Student: The target is a bacterial molybdopterin synthase sulfur carrier subunit.

Target sequence: MTASRQVPVAAGTSITVRFRFFARYAELLGKNESSVTLKAPATVADAVRALRERVPGAQALPEHPLVALNREHVLYDRPVSDGDELALLPPLAGG

Starting minibinder: MELTVNGIHLSLTRSPYEEEDDDGTKRYYLYELWIELGGKEFAYAFFIPQSISVDDSNLIVLDIIKSILESKGIDTDNISDELLDLIKKAQ

Predicted structure:
């Protein structure tokens, strides 16, 4: 049984990152939330890339939308952890 | 920074933000406003150029927040001082 020889280091590093969508992003996607599963270590950039690749319609989002983690703006190199919630906020139009 | 007033929970953050274009680096403050009202959550983002004075930017942000709240049927005349305090503390 050769599969039993695999050391499963990566299995303990799988994380789930949740997304919340607001305003025109929620309208574009037809839903207010989604999630992606990533291998740790991962960053906001990895999470957004996975969202745009795997969630139907998410390619209509900008490549680098504004991201908030726990209601504070974050940069794309910010590490993410299991259970993190990322909000995508479009800027106010014409404002 | 957070404020609870008249059953409304508000959270406001400010962070520096840079944008590059052909004319060079443009510097803003990014404001993010979260509103919790009646079990629903709303979130907004807007930019204020860093070139605007602190006093002027506070008044502009106050007007934006009041406009957002009024669009949800909330009268803001009696909470302007609390909103301005929230804005000043969000640095």

Tutor: All structures and binding effects here are computed, and would need experiments to confirm them.

Student: The first design makes F46Y and I64W in the binder. Phe46, on strand 4, rests against the target's Leu92, which Ile64 on helix 1 only grazes. Is the association predicted to weaken or strengthen?

Tutor: It weakens sharply, and no reliable binding arrangement emerges. The added bulk may crowd the target's Leu92, but either mutation could be responsible. The starting binder remains the working design.

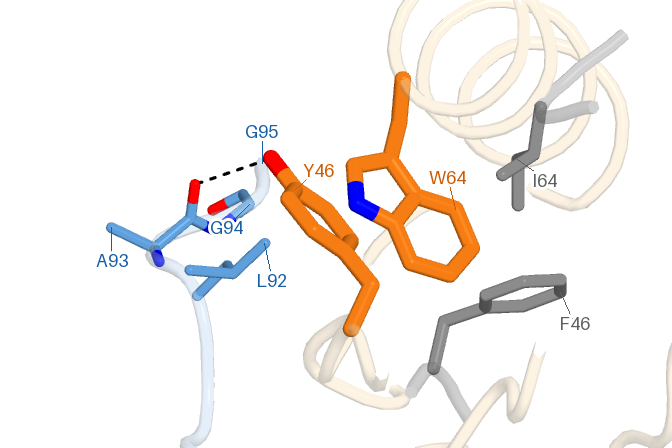
F46Y and I64W near target Leu92, Ala93, Gly94 and Gly95, with old side chains gray, new ones orange and target residues blue. These views use one predicted model apiece and draw its polar contacts as dashes; the discussion ignores those that don't recur across predictions.

Student: Quick check on W34F, where strand 3's tryptophan lies against the target's Arg71, Ala87 and Leu89: predicted gain, loss or wash?

Tutor: A large loss, with no trustworthy placement, so it is dropped. The smaller ring may cover too little of that patch to anchor this binder.

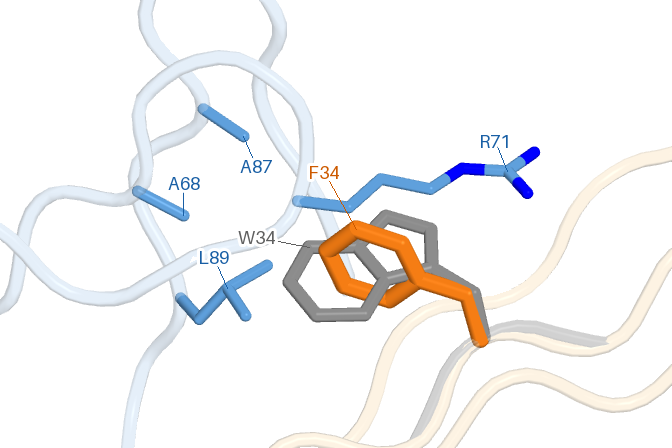
W34F overlaid on the earlier pose, with target Ala68, Arg71, Ala87 and Leu89.

Student: Tyr17 on strand 2 contacts the target's Leu66, and Glu41 on strand 4 forms salt bridges with its Arg20 and Arg71. Does Y17F with E41S weaken or strengthen predicted binding?

Tutor: It weakens greatly, leaving the complex uncertain. The pair removes a hydroxyl and a negative charge, and their effects can't be separated. Neither is kept.

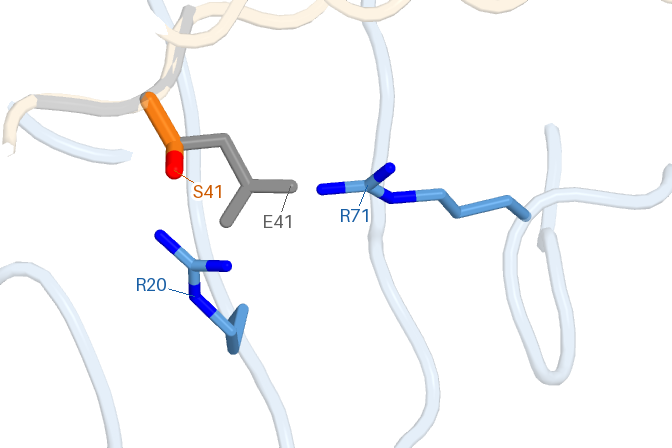
E41S overlaid on the earlier pose, with target Arg20 and Arg71.

Student: On strand 4, Phe42 brushes the target's Phe22, while Phe47 sits against its Leu66 and Pro91. What do F42E and F47L do to the modelled association?

Tutor: They weaken it severely, with no dependable docking, and are discarded. Losing two aromatic rings could cost nonpolar contact or unsettle the binder's own fold.

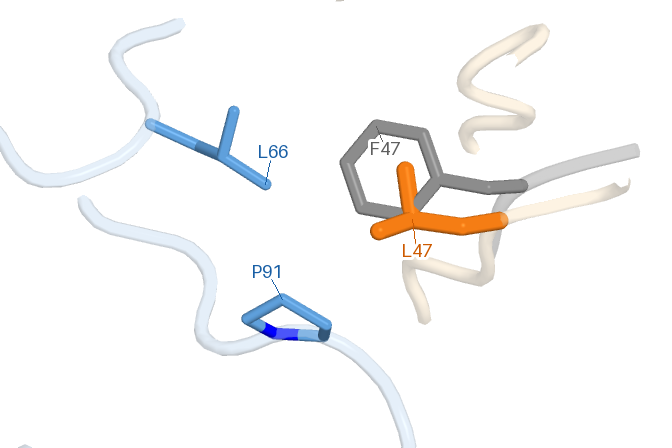
F47L with target Leu66 and Pro91.

Student: Strand 3's Glu32 touches the target's His73 and Leu89 and hydrogen-bonds to the His73 backbone. E32K plus E41G, at the salt-bridging glutamate: predicted gain, loss or wash?

Tutor: A heavy loss, and the binder finds no convincing position. Swapping two negative charges for one positive may be unfavorable near the target's arginines, and glycine can loosen a strand. The working design stands.

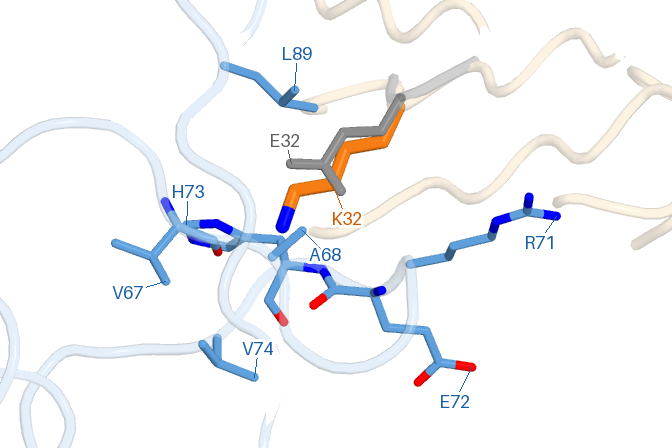
E32K overlaid on the earlier pose, with target Ala68, Arg71, His73 and Leu89.

Student: Ile68 on the binder's helix only skims the target's Leu92. Does I68R weaken or strengthen expected binding?

Tutor: It weakens greatly, with no credible complex, so isoleucine stays. That faint contact hardly explains it; perhaps arginine disrupts how the helix nests against the binder's sheet.

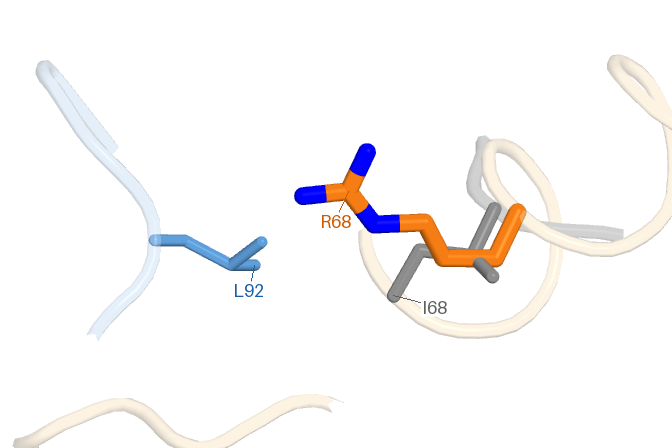
I68R overlaid on the earlier pose, with target Leu92.

Student: Y17K and E32N replace the ring beside the target's Leu66 and the glutamate bonded to its His73. Is the predicted association weaker or stronger?

Tutor: Much weaker, without a reliable arrangement, and both are rejected. Lysine may be a poor neighbor for leucine, or asparagine too short to reach across.

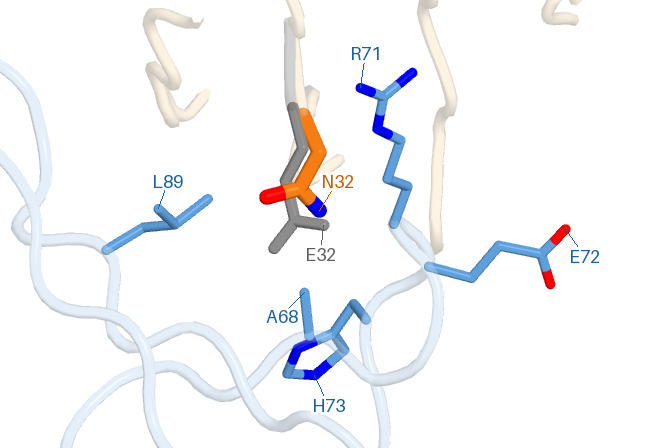
E32N overlaid on the earlier pose, with target Ala68, Arg71, His73 and Leu89.

Student: Now E32Q alone, at that glutamate against the target's His73 and Leu89: computed gain, loss or wash?

Tutor: A wash, so it isn't adopted. Glutamine keeps both contacts and the hydrogen bond. It has glutamate's length without its charge, suggesting that the negative charge is dispensable here.

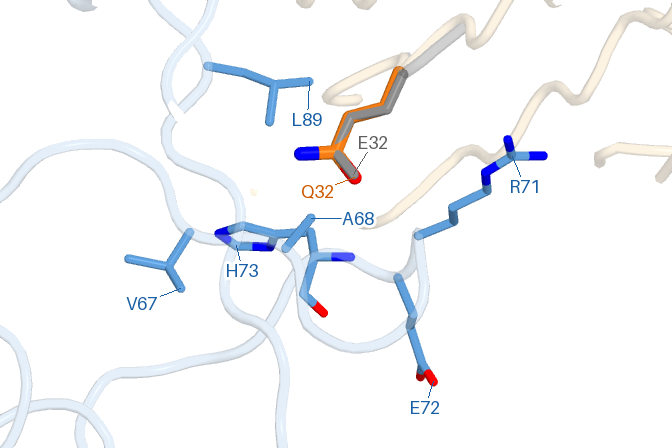
E32Q with target Ala68, Arg71, His73 and Leu89.

Student: Ser11 on strand 2 just reaches the target's Arg71. Does S11H weaken or strengthen predicted binding?

Tutor: It strengthens, and this becomes the working design. His11 makes real contact with that arginine, probably because its ring spans a gap that serine leaves open.

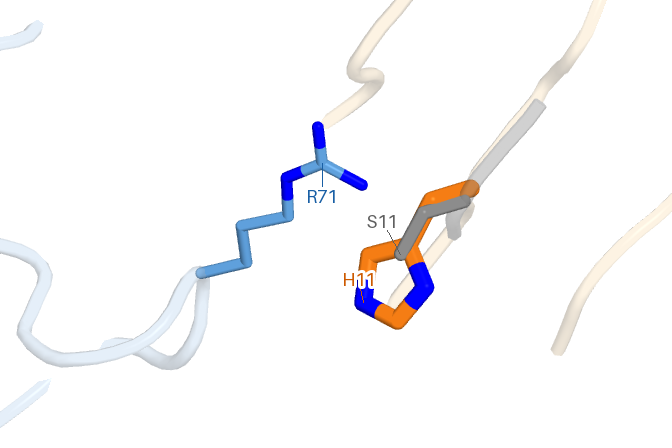
S11H with target Arg71.

Student: Ala43 on strand 4 nestles against the target's Phe22 and Leu89. How does A43G affect the modelled association?

Tutor: It weakens it greatly, so alanine stays for this design. Glycine hardly reaches either residue. In these surroundings, the methyl group seems to supply useful nonpolar contact or steady the strand.

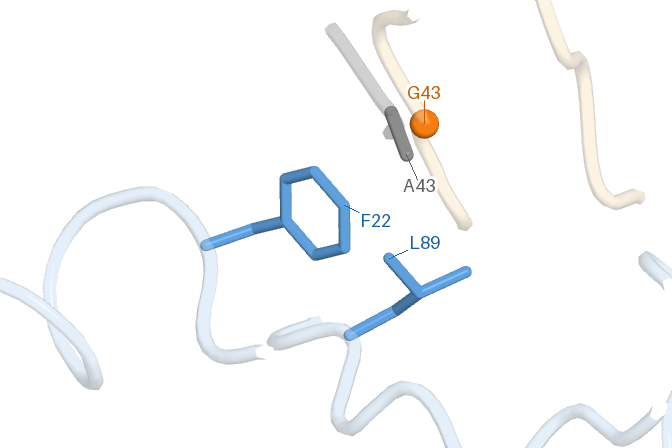
A43G with target Phe22 and Leu89.

Student: Glu36 on strand 3 has no consistent contact with the target. E36D: predicted gain, loss or wash?

Tutor: A gain, and it joins the working design. Asp36 forms a salt bridge with the target's Arg71. The charge is unchanged, so the shorter, less flexible side chain presumably positions it better.

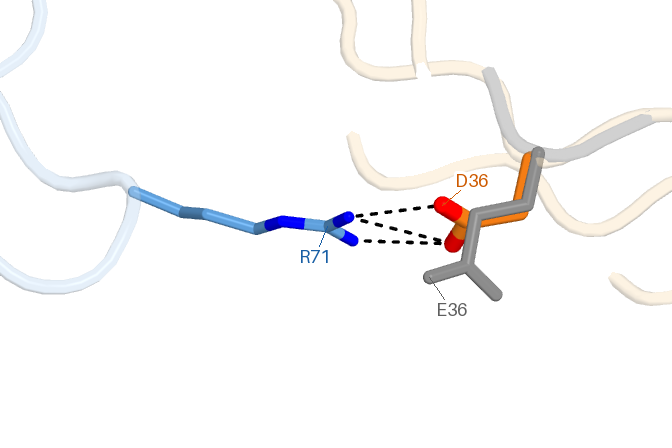
E36D with target Arg71.

Student: In this working design, Glu32 touches the target's His73 and Leu89, and Ala43 its Phe22 and Leu89. Does E32M with A43G weaken or strengthen predicted binding?

Tutor: It strengthens, and both are carried forward. Met32 keeps the old contacts and adds the target's Ala68, while the binder's Trp34 gains a hydrogen bond to the target's Arg71 backbone. Gly43 again makes only faint contact.

Methionine plausibly suits this largely nonpolar patch, and glycine might let the sheet settle differently. But methionine isn't tried alone, and Asp36 has arrived since the earlier A43G design, so the credit belongs to the combination.

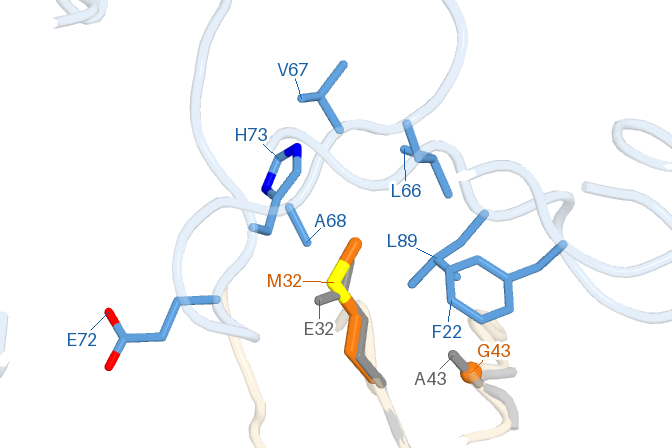
E32M and A43G with target Phe22, Ala68, His73 and Leu89.

Student: H11S and F47A replace the histidine against the target's Arg71 and the ring against its Leu66 and Pro91. Is the association expected to weaken or strengthen?

Tutor: It weakens, so neither is kept. Ser11 only grazes the arginine and Ala47 has no lasting contact, although the binder's Tyr44 now meets the target's Leu92. Undoing the earlier histidine gain probably costs something, leaving the share due to F47A unclear.

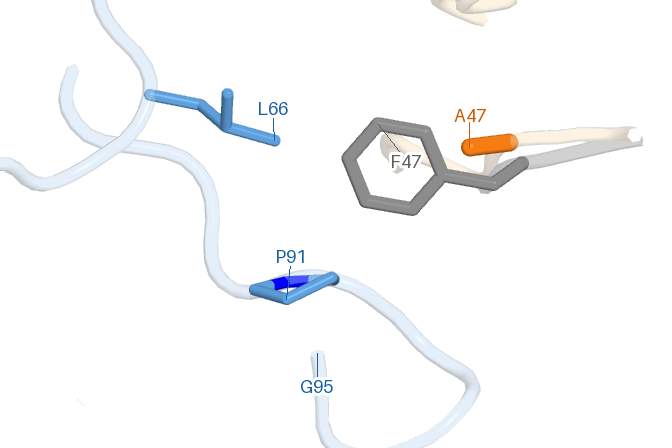
F47A with target Leu66, Pro91 and Gly95.

Student: Strand 2's Arg14 has no regular target contact, while Glu41 still pairs with the target's Arg20 and Arg71. R14Q with E41V: predicted gain, loss or wash?

Tutor: A gain, and both enter the working design. Gln14 stays off the interface. Val41 gives up the salt bridges and lightly brushes the target's Arg20, Phe22 and Arg71, while the binder's Trp34 picks up the target's Ala68.

Student: How does that square with the E41S and E41G designs?

Tutor: Those carry other mutations and lack Asp36, which may now satisfy the target's Arg71. Valine also favors strands, and R14Q offsets the change in net charge. These are inferences, since neither mutation is isolated.

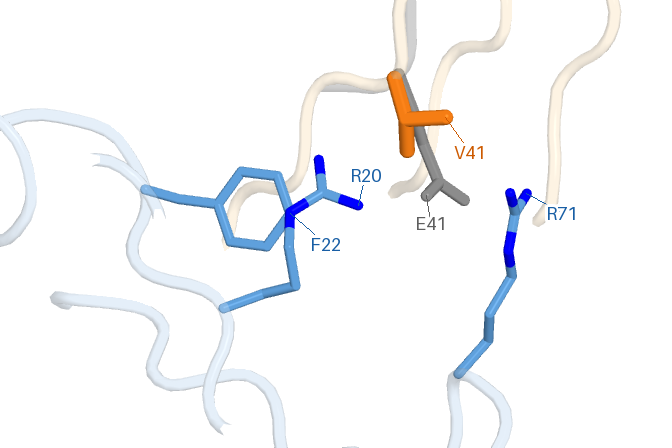
E41V with target Arg20, Phe22 and Arg71.

Student: Glu19 on strand 2 makes no sustained target contact. Does E19R weaken or strengthen computed binding?

Tutor: Neither; it holds steady, and glutamate stays. Arginine finds no partner on the target either, which probably explains why reversing the charge matters so little.

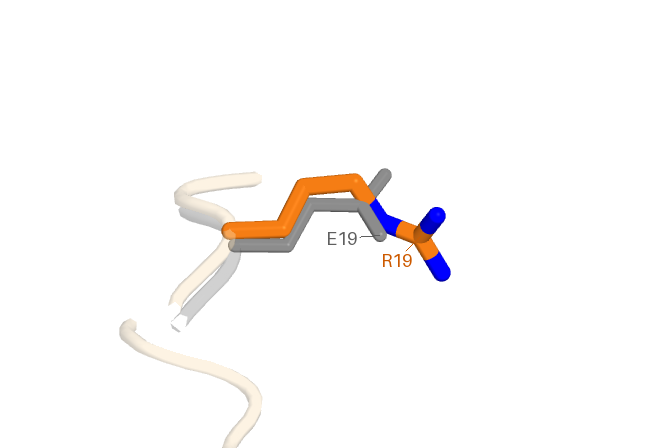
E19R, with no target residue close enough to draw.

Student: Ala45 on strand 4 touches the target's Leu89 and makes a backbone-to-backbone hydrogen bond with its Leu92. Does A45I weaken or strengthen the predicted association?

Tutor: It weakens it greatly and is rejected. Ile45 retains both interactions and adds the target's Leu66 and Pro91. The binder's Met32 and Ile68 gain contact with the target's Glu72 and Leu92, respectively, while Trp34 loses the target's Ala68. More contacts need not mean a better fit: the branched side chain may wedge into a space sized for alanine and shift its neighbors.

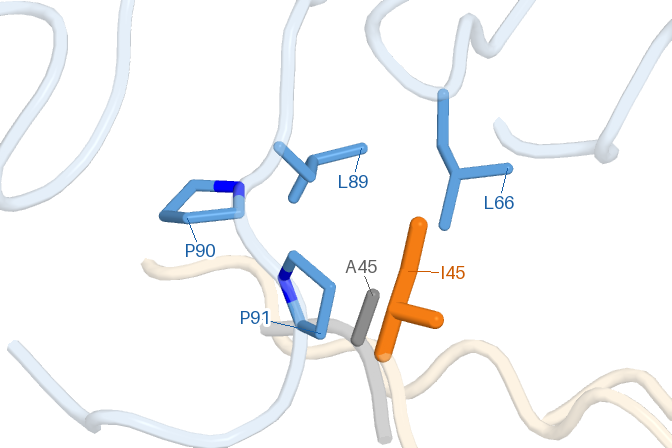
A45I with target Leu66, Leu89, Pro90 and Pro91.

Student: Strand 4's Tyr44 now only skims the target's Leu89 and Leu92. Y44F: predicted gain, loss or wash?

Tutor: A wash, so tyrosine stays. Phenylalanine makes the same glancing contacts, suggesting that the hydroxyl contributes little.

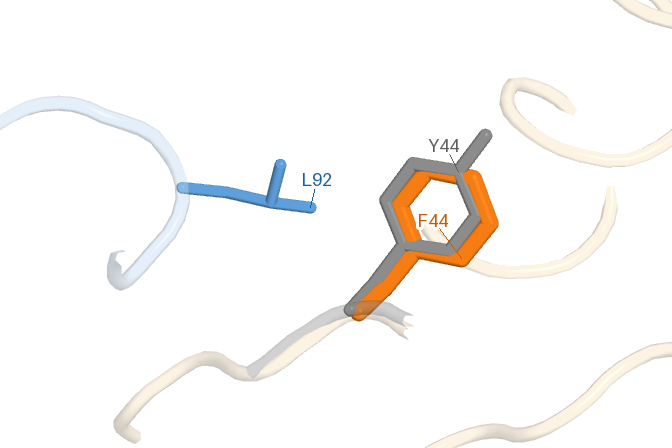
Y44F with target Leu92.

Student: Strand 3's Arg27 has no stable target contact. Trp34 now covers the target's Phe22, Ala68, Arg71, Ala87 and Leu89, and hydrogen-bonds to the Arg71 backbone. Does R27D with W34F weaken or strengthen modelled binding?

Tutor: Neither, and the working design is unchanged. Asp27 stays clear of the target. Phe34 loses the hydrogen bond but reaches the same residues, and the binder's Val41 closes in on the target's Phe22, perhaps compensating.

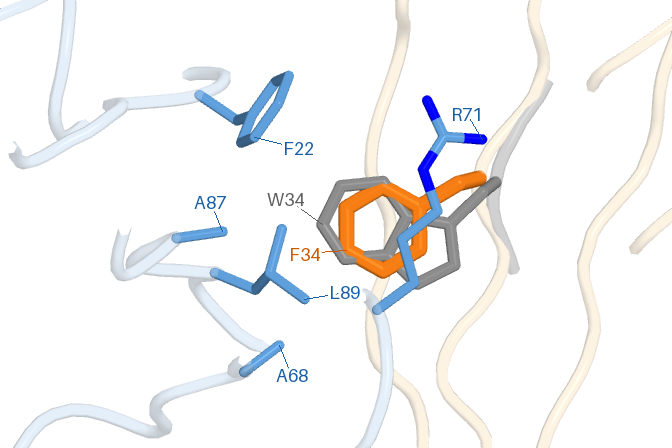
W34F with target Phe22, Ala68, Arg71, Ala87 and Leu89.

Student: And W34F alone, replacing the same tryptophan with those same contacts? Is the predicted association weaker or stronger?

Tutor: Neither, so tryptophan stays. Phe34 again covers the patch without the hydrogen bond, and Val41 again meets the target's Phe22, so R27D isn't masking a penalty. The same mutation causes a large predicted loss in the starting binder. The remodelled interface apparently has enough support elsewhere to tolerate a smaller ring.

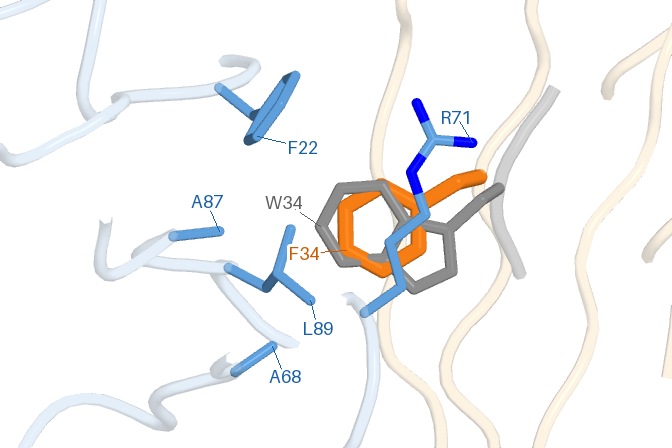
W34F alone with target Phe22, Ala68, Arg71, Ala87 and Leu89.

Student: Which design comes out best overall?

Tutor: The working design carrying S11H, R14Q, E32M, E36D, E41V and A43G. Its predicted binding is far better than the starting binder's, and its interface is modelled with confidence.

Final sequence: MELTVNGIHLHLTQSPYEEEDDDGTKRYYLYMLWIDLGGKVFGYAFFIPQSISVDDSNLIVLDIIKSILESKGIDTDNISDELLDLIKKAQ

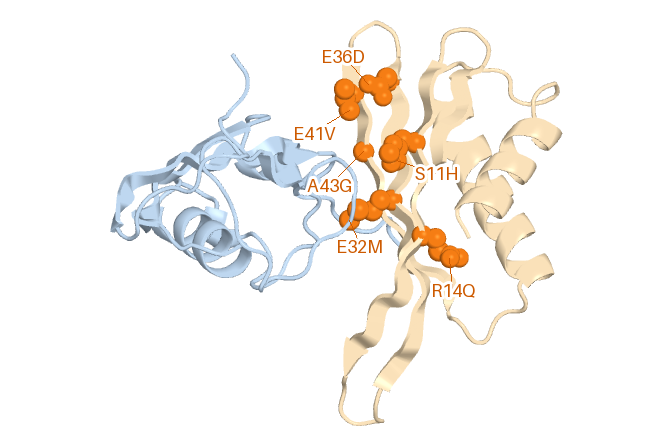
The whole final complex, with the target pale blue, the binder pale orange and side chains that differ from the start as orange spheres.

Student: So what does this target want from a binder?

Tutor: The predictions favor a sheet that lays nonpolar side chains over the target's patch around Ala68 and Leu89. Binder position 34 carries an aromatic ring, with tryptophan tolerated in both settings and phenylalanine only in the improved one. Methionine fits at 32, at least alongside Gly43. Around the target's Arg71, the predictions favor histidine at 11 and aspartate at 36, and with those in place, valine can replace glutamate at 41 when paired with Gln14.

Binder Tyr17, Leu30 and Phe47 cover the target's Leu66, while Phe46 and the backbone of Ala45 hold its Leu92. These are worth preserving, though the three aromatic residues are changed only in pairs with other mutations and Leu30 is untested.

The predictions argue against bulk at 45, arginine at 68 and glycine at 43 without its accompanying changes. Substitutions at 19 and 27, away from the target, or removal of the hydroxyl at 44, make little predicted difference.